Designing a minibinder against a putative PBP/GOBP family protein

The target is a putative PBP/GOBP family protein from Cimicomorpha, possibly a single domain of it: MAHFKKVICTLTVLFLALVSGYKEELRATMKSCKNGQDVTDAEIEEFMKPLIPKTDEEKCLMACVFKAFNVIDNGHYDPKIALAVASDLMKNEPEKLQKIKNIIDHCGDDVPRKMDNECELASEIMQCVVKYEREVGIA

The starting binder: SIRARVREFLEAVREDTGDEELVRKLEEMFDRAFDAADELRAEAAAESGGGGDEAGAEAVELRAMKILLNALRDVMPELREYMREKARQ

Predicted structure:
Amino acid sequence: MAHFKKVICTLTVLFLALVSGYKEELRATMKSCKNGQDVTDAEIEEFMKPLIPKTDEEKCLMACVFKAFNVIDNGHYDPKIALAVASDLMKNEPEKLQKIKNIIDHCGDDVPRKMDNECELASEIMQCVVKYEREVGIA
Amino acid sequence: SIRARVREFLEAVREDTGDEELVRKLEEMFDRAFDAADELRAEAAAESGGGGDEAGAEAVELRAMKILLNALRDVMPELREYMREKARQ
């Protein structure tokens, strides 16, 4: 019987609360990286997609977020840390995690491990990620 | 709060199923996620050098929120399996 109406309702509310909380933490991180400037909903949606940053401002914002995750540190890209962060984010999706591991492994070869310009380093990381995502079909 | 929403969900599971074993299992899954999120925060605090690292602190909270969202994703197949078993009876 369809006796799970309350379960479905409360599950939906919980899901929406978690997604909203996640977006608000991302907004706070990005705002901190913009020296307290407001972050638009469009900027949040763009960052949640694997997109190549187009402007210097976008590149530097992404670099700052990668630094907040320790993926970039003092011009160094650390693919082991990138994998650790991805593992936290995707631990319940082992097929996607394997695909991300493959992307990070390839990008460890293609992305410079050191660049003086951290903003360009972040752009290089995303260019590689988007290239291999298209080839392996990660959703 | 997320804890309040989890509590409401677990109560709804109890009301709709009457199955205390299911409720306890789901509660444990969420409790493990809350503990993992707290441990992540504790590790980050121990590593933090302080001083103007607000983006790092918010990135820690972002990862913590993802742990909780992943726990919900774990819960969904448990419910789907339970509902499938009930439909067979």

All structures and outcomes here are computed predictions, and none has been checked by experiment.

Round 1. Two swaps enter the binder's third helix: leucine 62 to phenylalanine and alanine 71 to tyrosine. Leu62 lies against target Tyr22, Glu25, Leu26 and Phe69, while Ala71 has no lasting contact. The variant is more likely to bind, by the model, and becomes the incumbent, the design to beat. Phe62 keeps those neighbors and reaches target Leu89, and Tyr71 grazes target Lys91. The larger ring may fill this mostly hydrophobic patch better, though the credit cannot be divided between the swaps.

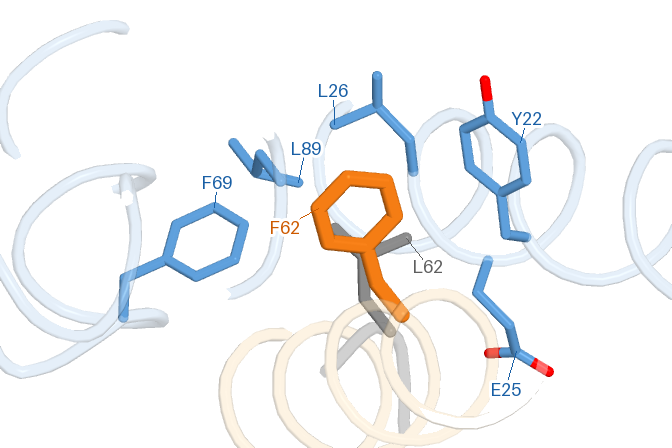
Leucine 62 to phenylalanine among target Tyr22, Glu25, Leu26, Phe69 and Leu89, with the old side chain gray, the new one orange and target residues blue. Throughout, dashed lines are the polar contacts of just the one model drawn; a bond that most other predictions lack is treated as absent in the text.

Round 2. The binder's first helix takes the swap valine 6 to alanine, where the valine rests on target Leu14. This is predicted to destabilize the complex severely, and the incumbent stays. No reliable binding arrangement emerges. A lone methyl group is probably too short to cover the leucine.

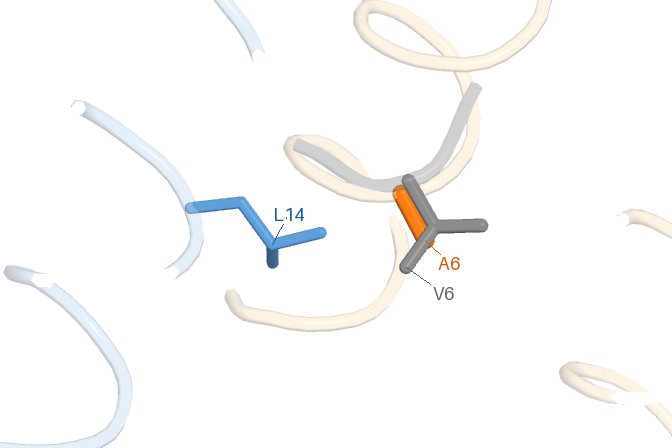
Valine 6 to alanine, overlaid on the incumbent's pose beside target Leu14.

Round 3. Binder tyrosine 71 to glutamine replaces the ring that grazes target Lys91. By the model, the variant is far less likely to bind, so Tyr71 remains. The binder's placement becomes uncertain. So faint a contact hardly explains the loss, although the ring may also support the binder's own structure.

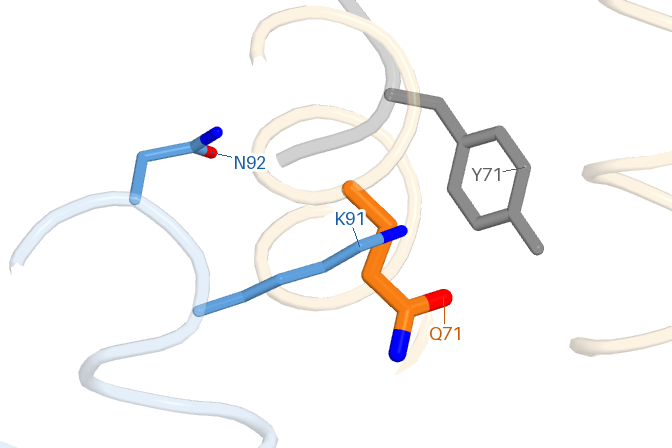
Tyrosine 71 to glutamine, overlaid on the incumbent's pose near target Lys91 and Asn92.

Round 4. Farther along the binder's third helix comes methionine 76 to phenylalanine, at a position touching target Leu11. The swap is predicted to destabilize the complex greatly and is dropped. The model cannot dock this variant with confidence. Both side chains are hydrophobic, but a rigid ring may not fit where flexible methionine does.

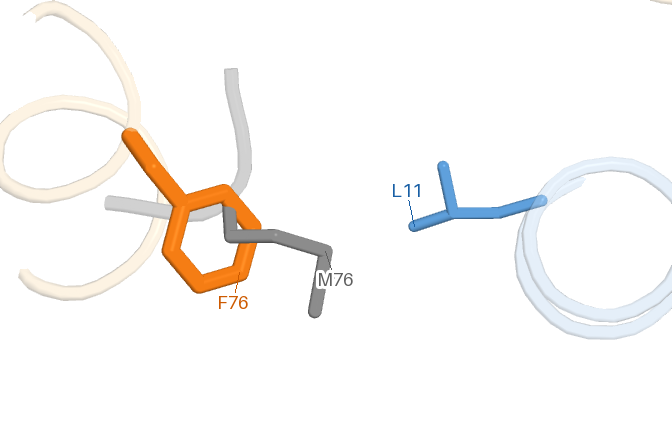
Phenylalanine in place of methionine 76, overlaid on the incumbent's pose with target Leu11.

Round 5. Binder valine 6 to histidine revisits the contact with target Leu14. Binding is much less likely, by the model, and valine stays. His6 only skims Leu14, while binder Phe9 loses target Thr10 and binder Asp16 loses its packing against target Phe4. Together with the alanine result, this suggests that the site needs a nonpolar side chain of about valine's size.

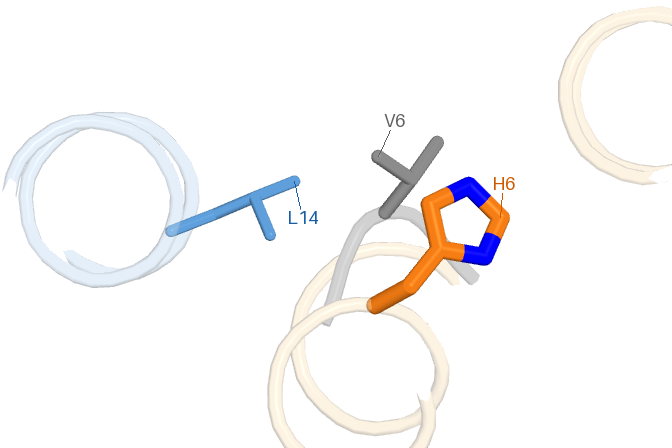
Valine 6 to histidine next to target Leu14.

Round 6. Methionine 65 to phenylalanine and isoleucine 67 to arginine go into the binder together. Met65 lies over target Gly21 and Tyr22, and Ile67 against target Asp88. The pair is predicted to destabilize the complex sharply, and neither is kept. No dependable pose is found. Arginine could in principle pair with Asp88, but crowding from either new side chain might outweigh that.

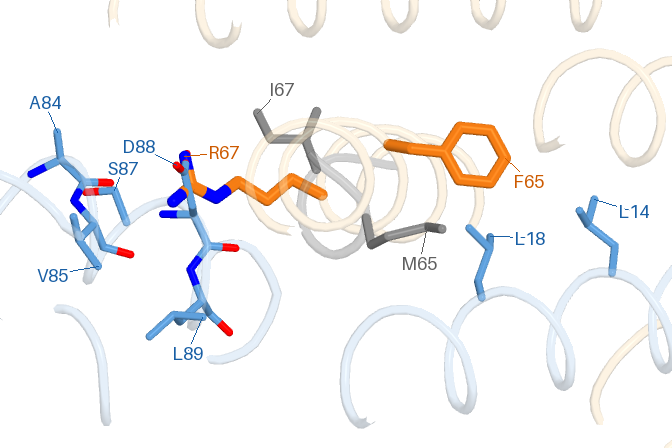
Methionine 65 to phenylalanine and isoleucine 67 to arginine, overlaid on the incumbent's pose with target residues including Leu18, Asp88 and Leu89.

Round 7. In the binder's first helix, glutamate 8 to glycine removes a side chain that only brushes target Thr10. The model rates this variant far less likely to bind, and the incumbent holds. Its position on the target is unresolved. Glycine makes the backbone flexible, so a weakened helix is a likelier cause than the lost contact.

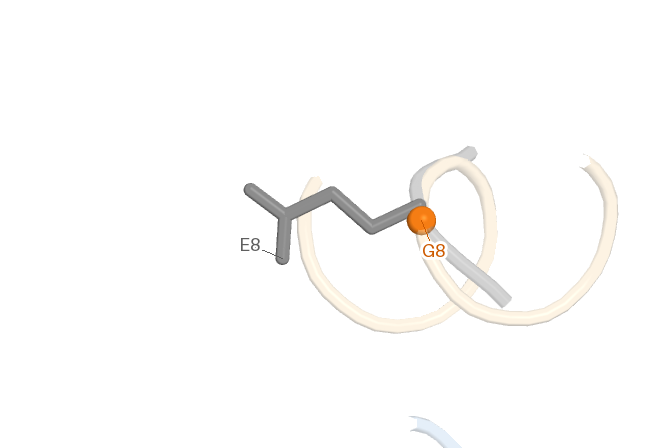
Glutamate 8 to glycine, overlaid on the incumbent's pose, with no target residue close enough to draw.

Round 8. Binder arginine 63 to asparagine alters a residue that leans on target Phe69 and Val85 and forms a salt bridge with target Asp88. A large destabilization of the complex is predicted, so arginine is retained. The variant has no trustworthy docked structure. Short, neutral asparagine presumably replaces neither the long stem nor the positive tip.

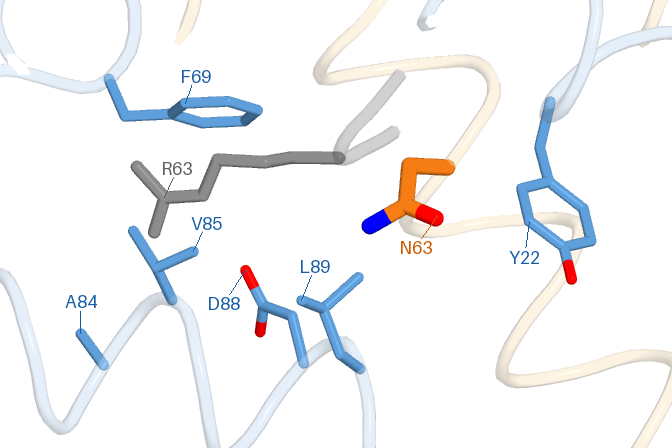
Arginine 63 to asparagine, overlaid on the incumbent's pose near target Phe69, Val85 and Asp88.

Round 9. Early in the binder's third helix, the swap is glutamate 58 to alanine. Glu58 touches target Ala28 and Thr29 and hydrogen-bonds to target Ser32. The change is predicted to stabilize the complex and joins the incumbent. Ala58 keeps the packing, and the backbone of binder Ala55 now bonds to Ser32. Removing a negative charge near target Glu25 may help, as may alanine's preference for helices.

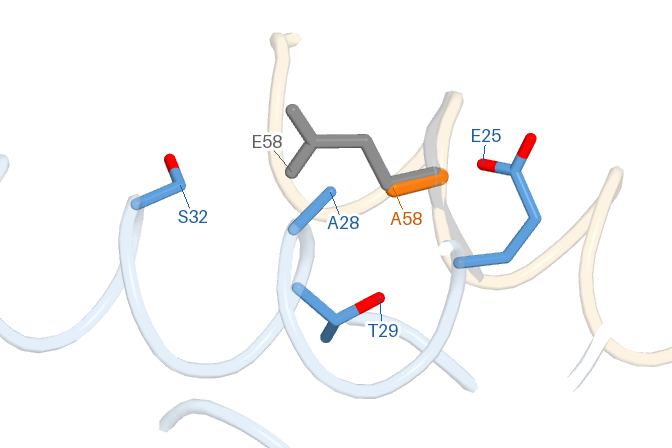
Glutamate 58 to alanine with target Glu25, Ala28, Thr29 and Ser32.

Round 10. Binder methionine 65 to phenylalanine returns, now with leucine 69 to isoleucine. Met65 covers target Gly21 and Tyr22, and Leu69 nestles among target Phe15, Leu18, Val19 and Tyr22. This combination is much less likely to bind, by the model, and is set aside. No convincing pose results. Phe65 is suspect because it also appeared in round 6, but it is never tested alone, and isoleucine's branching near the backbone could disturb the fit too.

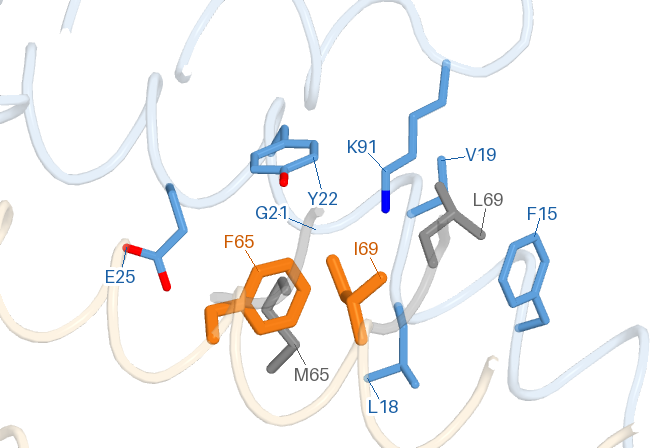
Methionine 65 to phenylalanine and leucine 69 to isoleucine near target Phe15, Leu18, Val19, Gly21 and Tyr22.

Round 11. The binder receives arginine 5 to tyrosine and phenylalanine 62 to leucine. Arg5 runs along target Val13 and Leu14, while Phe62 meets target Tyr22, Leu26, Phe69 and Leu89. Together the swaps are predicted to destabilize the complex strongly, and both are discarded. Tyr5 adds a contact with target Ala17, while Leu62 regains target Glu25 but loses Leu89. That loss is consistent with a preference for phenylalanine at 62, though Tyr5 may be partly or wholly responsible.

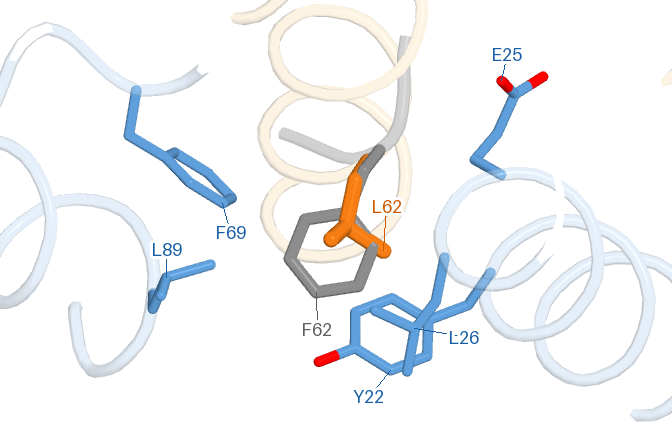
Phenylalanine 62 to leucine among target Tyr22, Glu25, Leu26, Phe69 and Leu89.

Round 12. Binder phenylalanine 9 to methionine changes the first-helix residue pressed against target Thr10 and Leu11. By the model, binding becomes far less likely, and Phe9 stays. The predicted docking is unreliable. A slender, flexible chain probably cannot reproduce the ring's broad packing surface.

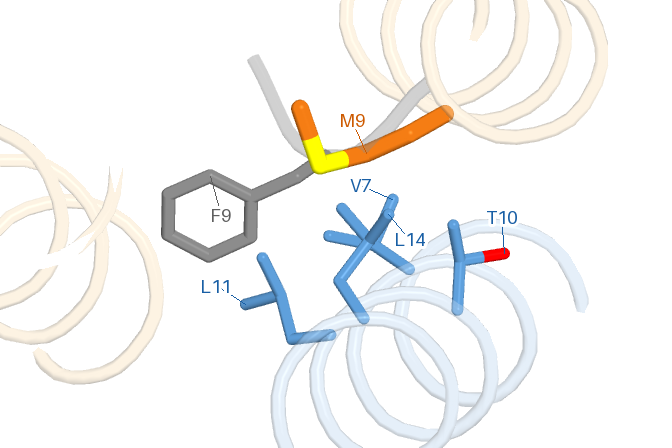
Phenylalanine 9 to methionine beside target Val7, Thr10, Leu11 and Leu14.

Round 13. Next is binder alanine 55 to asparagine, where the backbone hydrogen-bonds to target Ser32. The swap is predicted to destabilize the complex substantially and is not adopted. Asn55 loses that bond and makes only glancing contact with target Thr29, Ser32, Cys33, Cys64 and Ala68, while binder Ala58 parts from target Ala28. The bigger, polar side chain may hold this end of the helix away from the target.

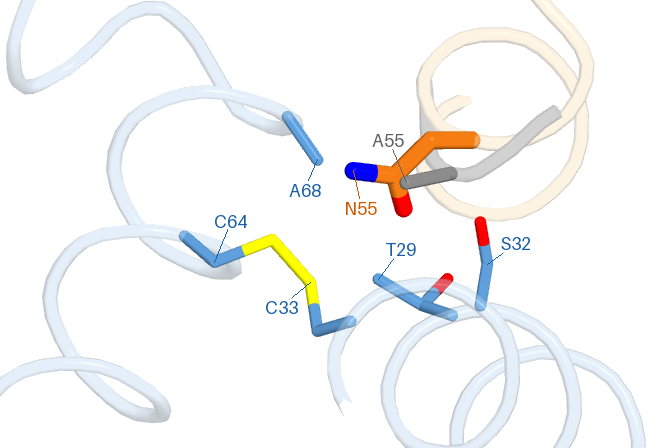
Alanine 55 to asparagine near target Thr29, Ser32, Cys33, Cys64 and Ala68.

Round 14. Binder glutamate 61 to valine removes an acid lying against target Glu25, a like charge. The resulting design is far less likely to bind, by the model, so Glu61 remains. It cannot be placed with any certainty. Relieving repulsion would be expected to help, and the contacts leave the result unexplained. Valine's poorer fit to helices is one possibility.

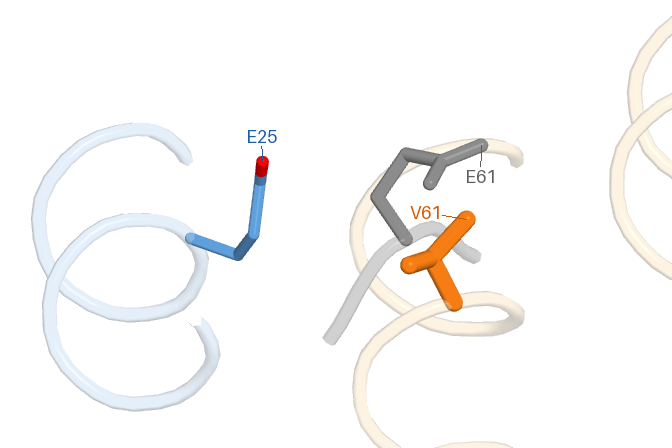
Glutamate 61 to valine, overlaid on the incumbent's pose beside target Glu25.

Round 15. Isoleucine 2 to methionine accompanies alanine 59 to glutamate in the binder. Ile2 contacts target Ala17 and Leu18. Ala59 sits against target Ala68 and Phe69, its backbone bonded to target Thr29. The prediction is a greatly destabilized complex, and the incumbent stands. No credible arrangement appears. Forcing a charge into the snug, nonpolar site at 59 is a plausible cause, but Met2 cannot be excluded.

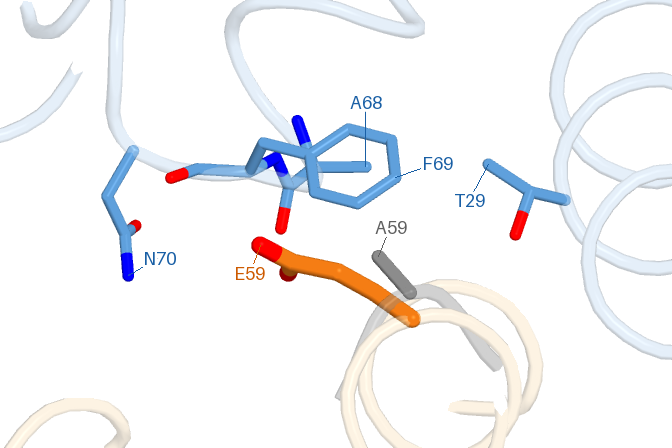
Alanine 59 to glutamate, overlaid on the incumbent's pose near target Thr29, Ala68 and Phe69.

Round 16. Phenylalanine 30 to leucine, in the binder's second helix, is paired with alanine 58 to lysine. Phe30 reaches target Leu14, and Ala58 touches target Ala28 and Thr29. The variant is about as likely to bind, by the model, and neither swap is carried forward. Leu30 no longer holds a target contact, while Lys58 packs where alanine did. Unless the effects cancel, the Phe30 contact seems dispensable and position 58 has room for a longer chain.

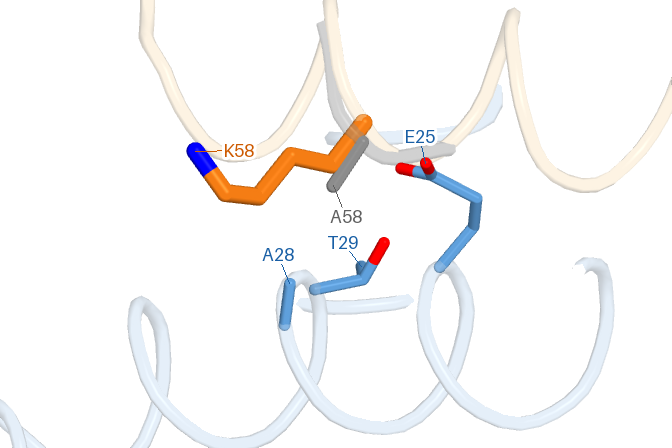
Alanine 58 to lysine with target Glu25, Ala28 and Thr29.

Round 17. Binder alanine 57 to arginine lengthens a third-helix residue with no persistent target contact. This swap is predicted to stabilize the complex, and the variant becomes the incumbent. Arg57 forms a salt bridge with target Glu25, and binder Tyr71 now packs against and hydrogen-bonds to target Lys91. A positive charge plausibly suits the acidic neighborhood, though the change at Tyr71 may also contribute.

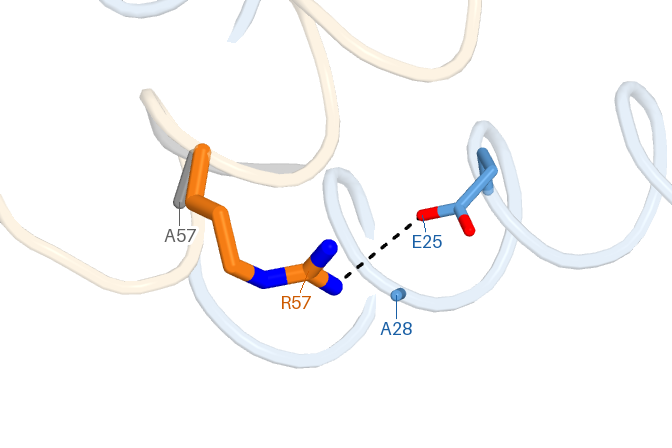
Alanine 57 to arginine near target Glu25 and Ala28.

Round 18. Binder aspartate 16 to glutamate extends an acid that touches target His3, Phe4 and Val7 and hydrogen-bonds to the Val7 backbone. The predicted stability of the complex is essentially unchanged, so Asp16 stays. Glu16 gives up His3, keeps the other contacts, and adds packing and a backbone hydrogen bond at target Lys6. Either acid seems able to cap the start of this target helix.

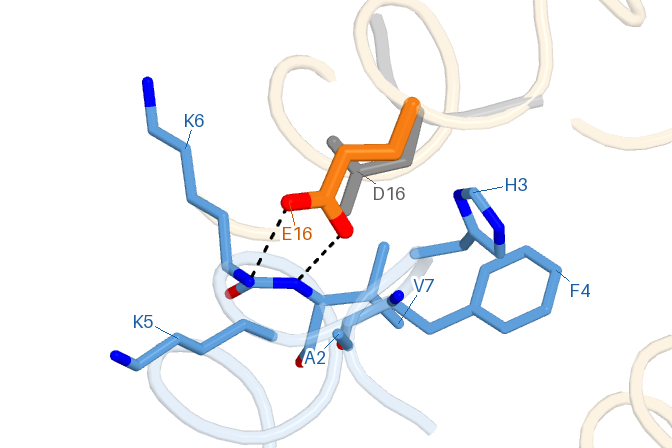
Aspartate 16 to glutamate beside target His3, Phe4, Lys6 and Val7.

Round 19. The binder's third helix takes arginine 73 to isoleucine, where the arginine just reaches target Glu93. By the model, binding is about equally likely, and the incumbent is kept. Ile73 lightly touches target Asn92, suggesting a tolerant edge position. The salt bridge from binder Arg57 to target Glu25 also disappears, which cautions against treating it as essential.

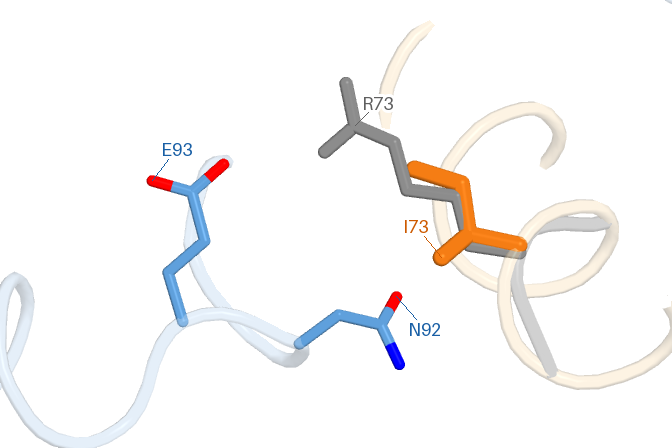
Arginine 73 to isoleucine near target Asn92 and Glu93.

The best design overall comes from round 17 and carries alanine 57 to arginine, glutamate 58 to alanine, leucine 62 to phenylalanine and alanine 71 to tyrosine. By the model, it is far more likely to bind than the starting design, and its interface is predicted with confidence.

Its sequence: SIRARVREFLEAVREDTGDEELVRKLEEMFDRAFDAADELRAEAAAESGGGGDEAGRAAVEFRAMKILLNYLRDVMPELREYMREKARQ

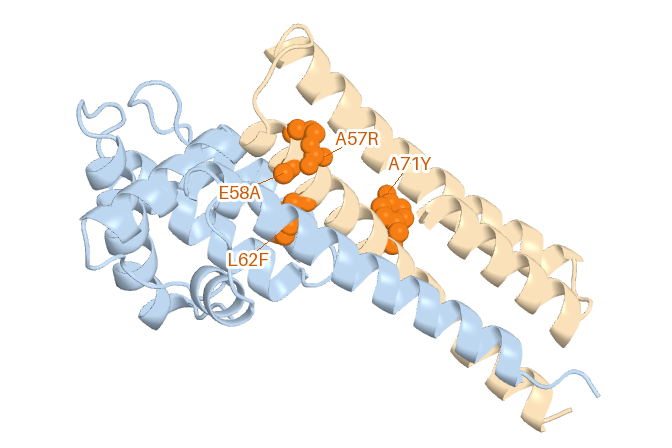
The whole final complex, with the target pale blue, the binder pale orange and the side chains that differ from the start as orange spheres.

The predictions favor a binder that lays closely fitted nonpolar side chains along the target's hydrophobic helix. Binder Val6 covers target Leu14, while binder Phe9 and Met76 meet target Leu11, and shape appears to matter as much as hydrophobicity. Binder Met65 and Leu69 continue the surface toward target Tyr22, and Phe62 spans target Tyr22, Leu26, Phe69 and Leu89, though these three are changed only in paired swaps.

Around this core, the predictions favor binder arginines at 63, facing target Asp88, and at 57, facing target Glu25. They also favor tyrosine at binder position 71 beside target Lys91, either acid at 16, and alanine at 55, 58 and probably 59, where the binder approaches target Thr29 and Ser32. They argue against glutamate at binder position 58, asparagine at 55 or 63, a rigid ring at 76, and a smaller or more polar residue at 6. Glycine at 8 and valine at 61 also fare badly, suggesting that keeping the binder's helices intact matters even where contacts are faint or look unfavorable.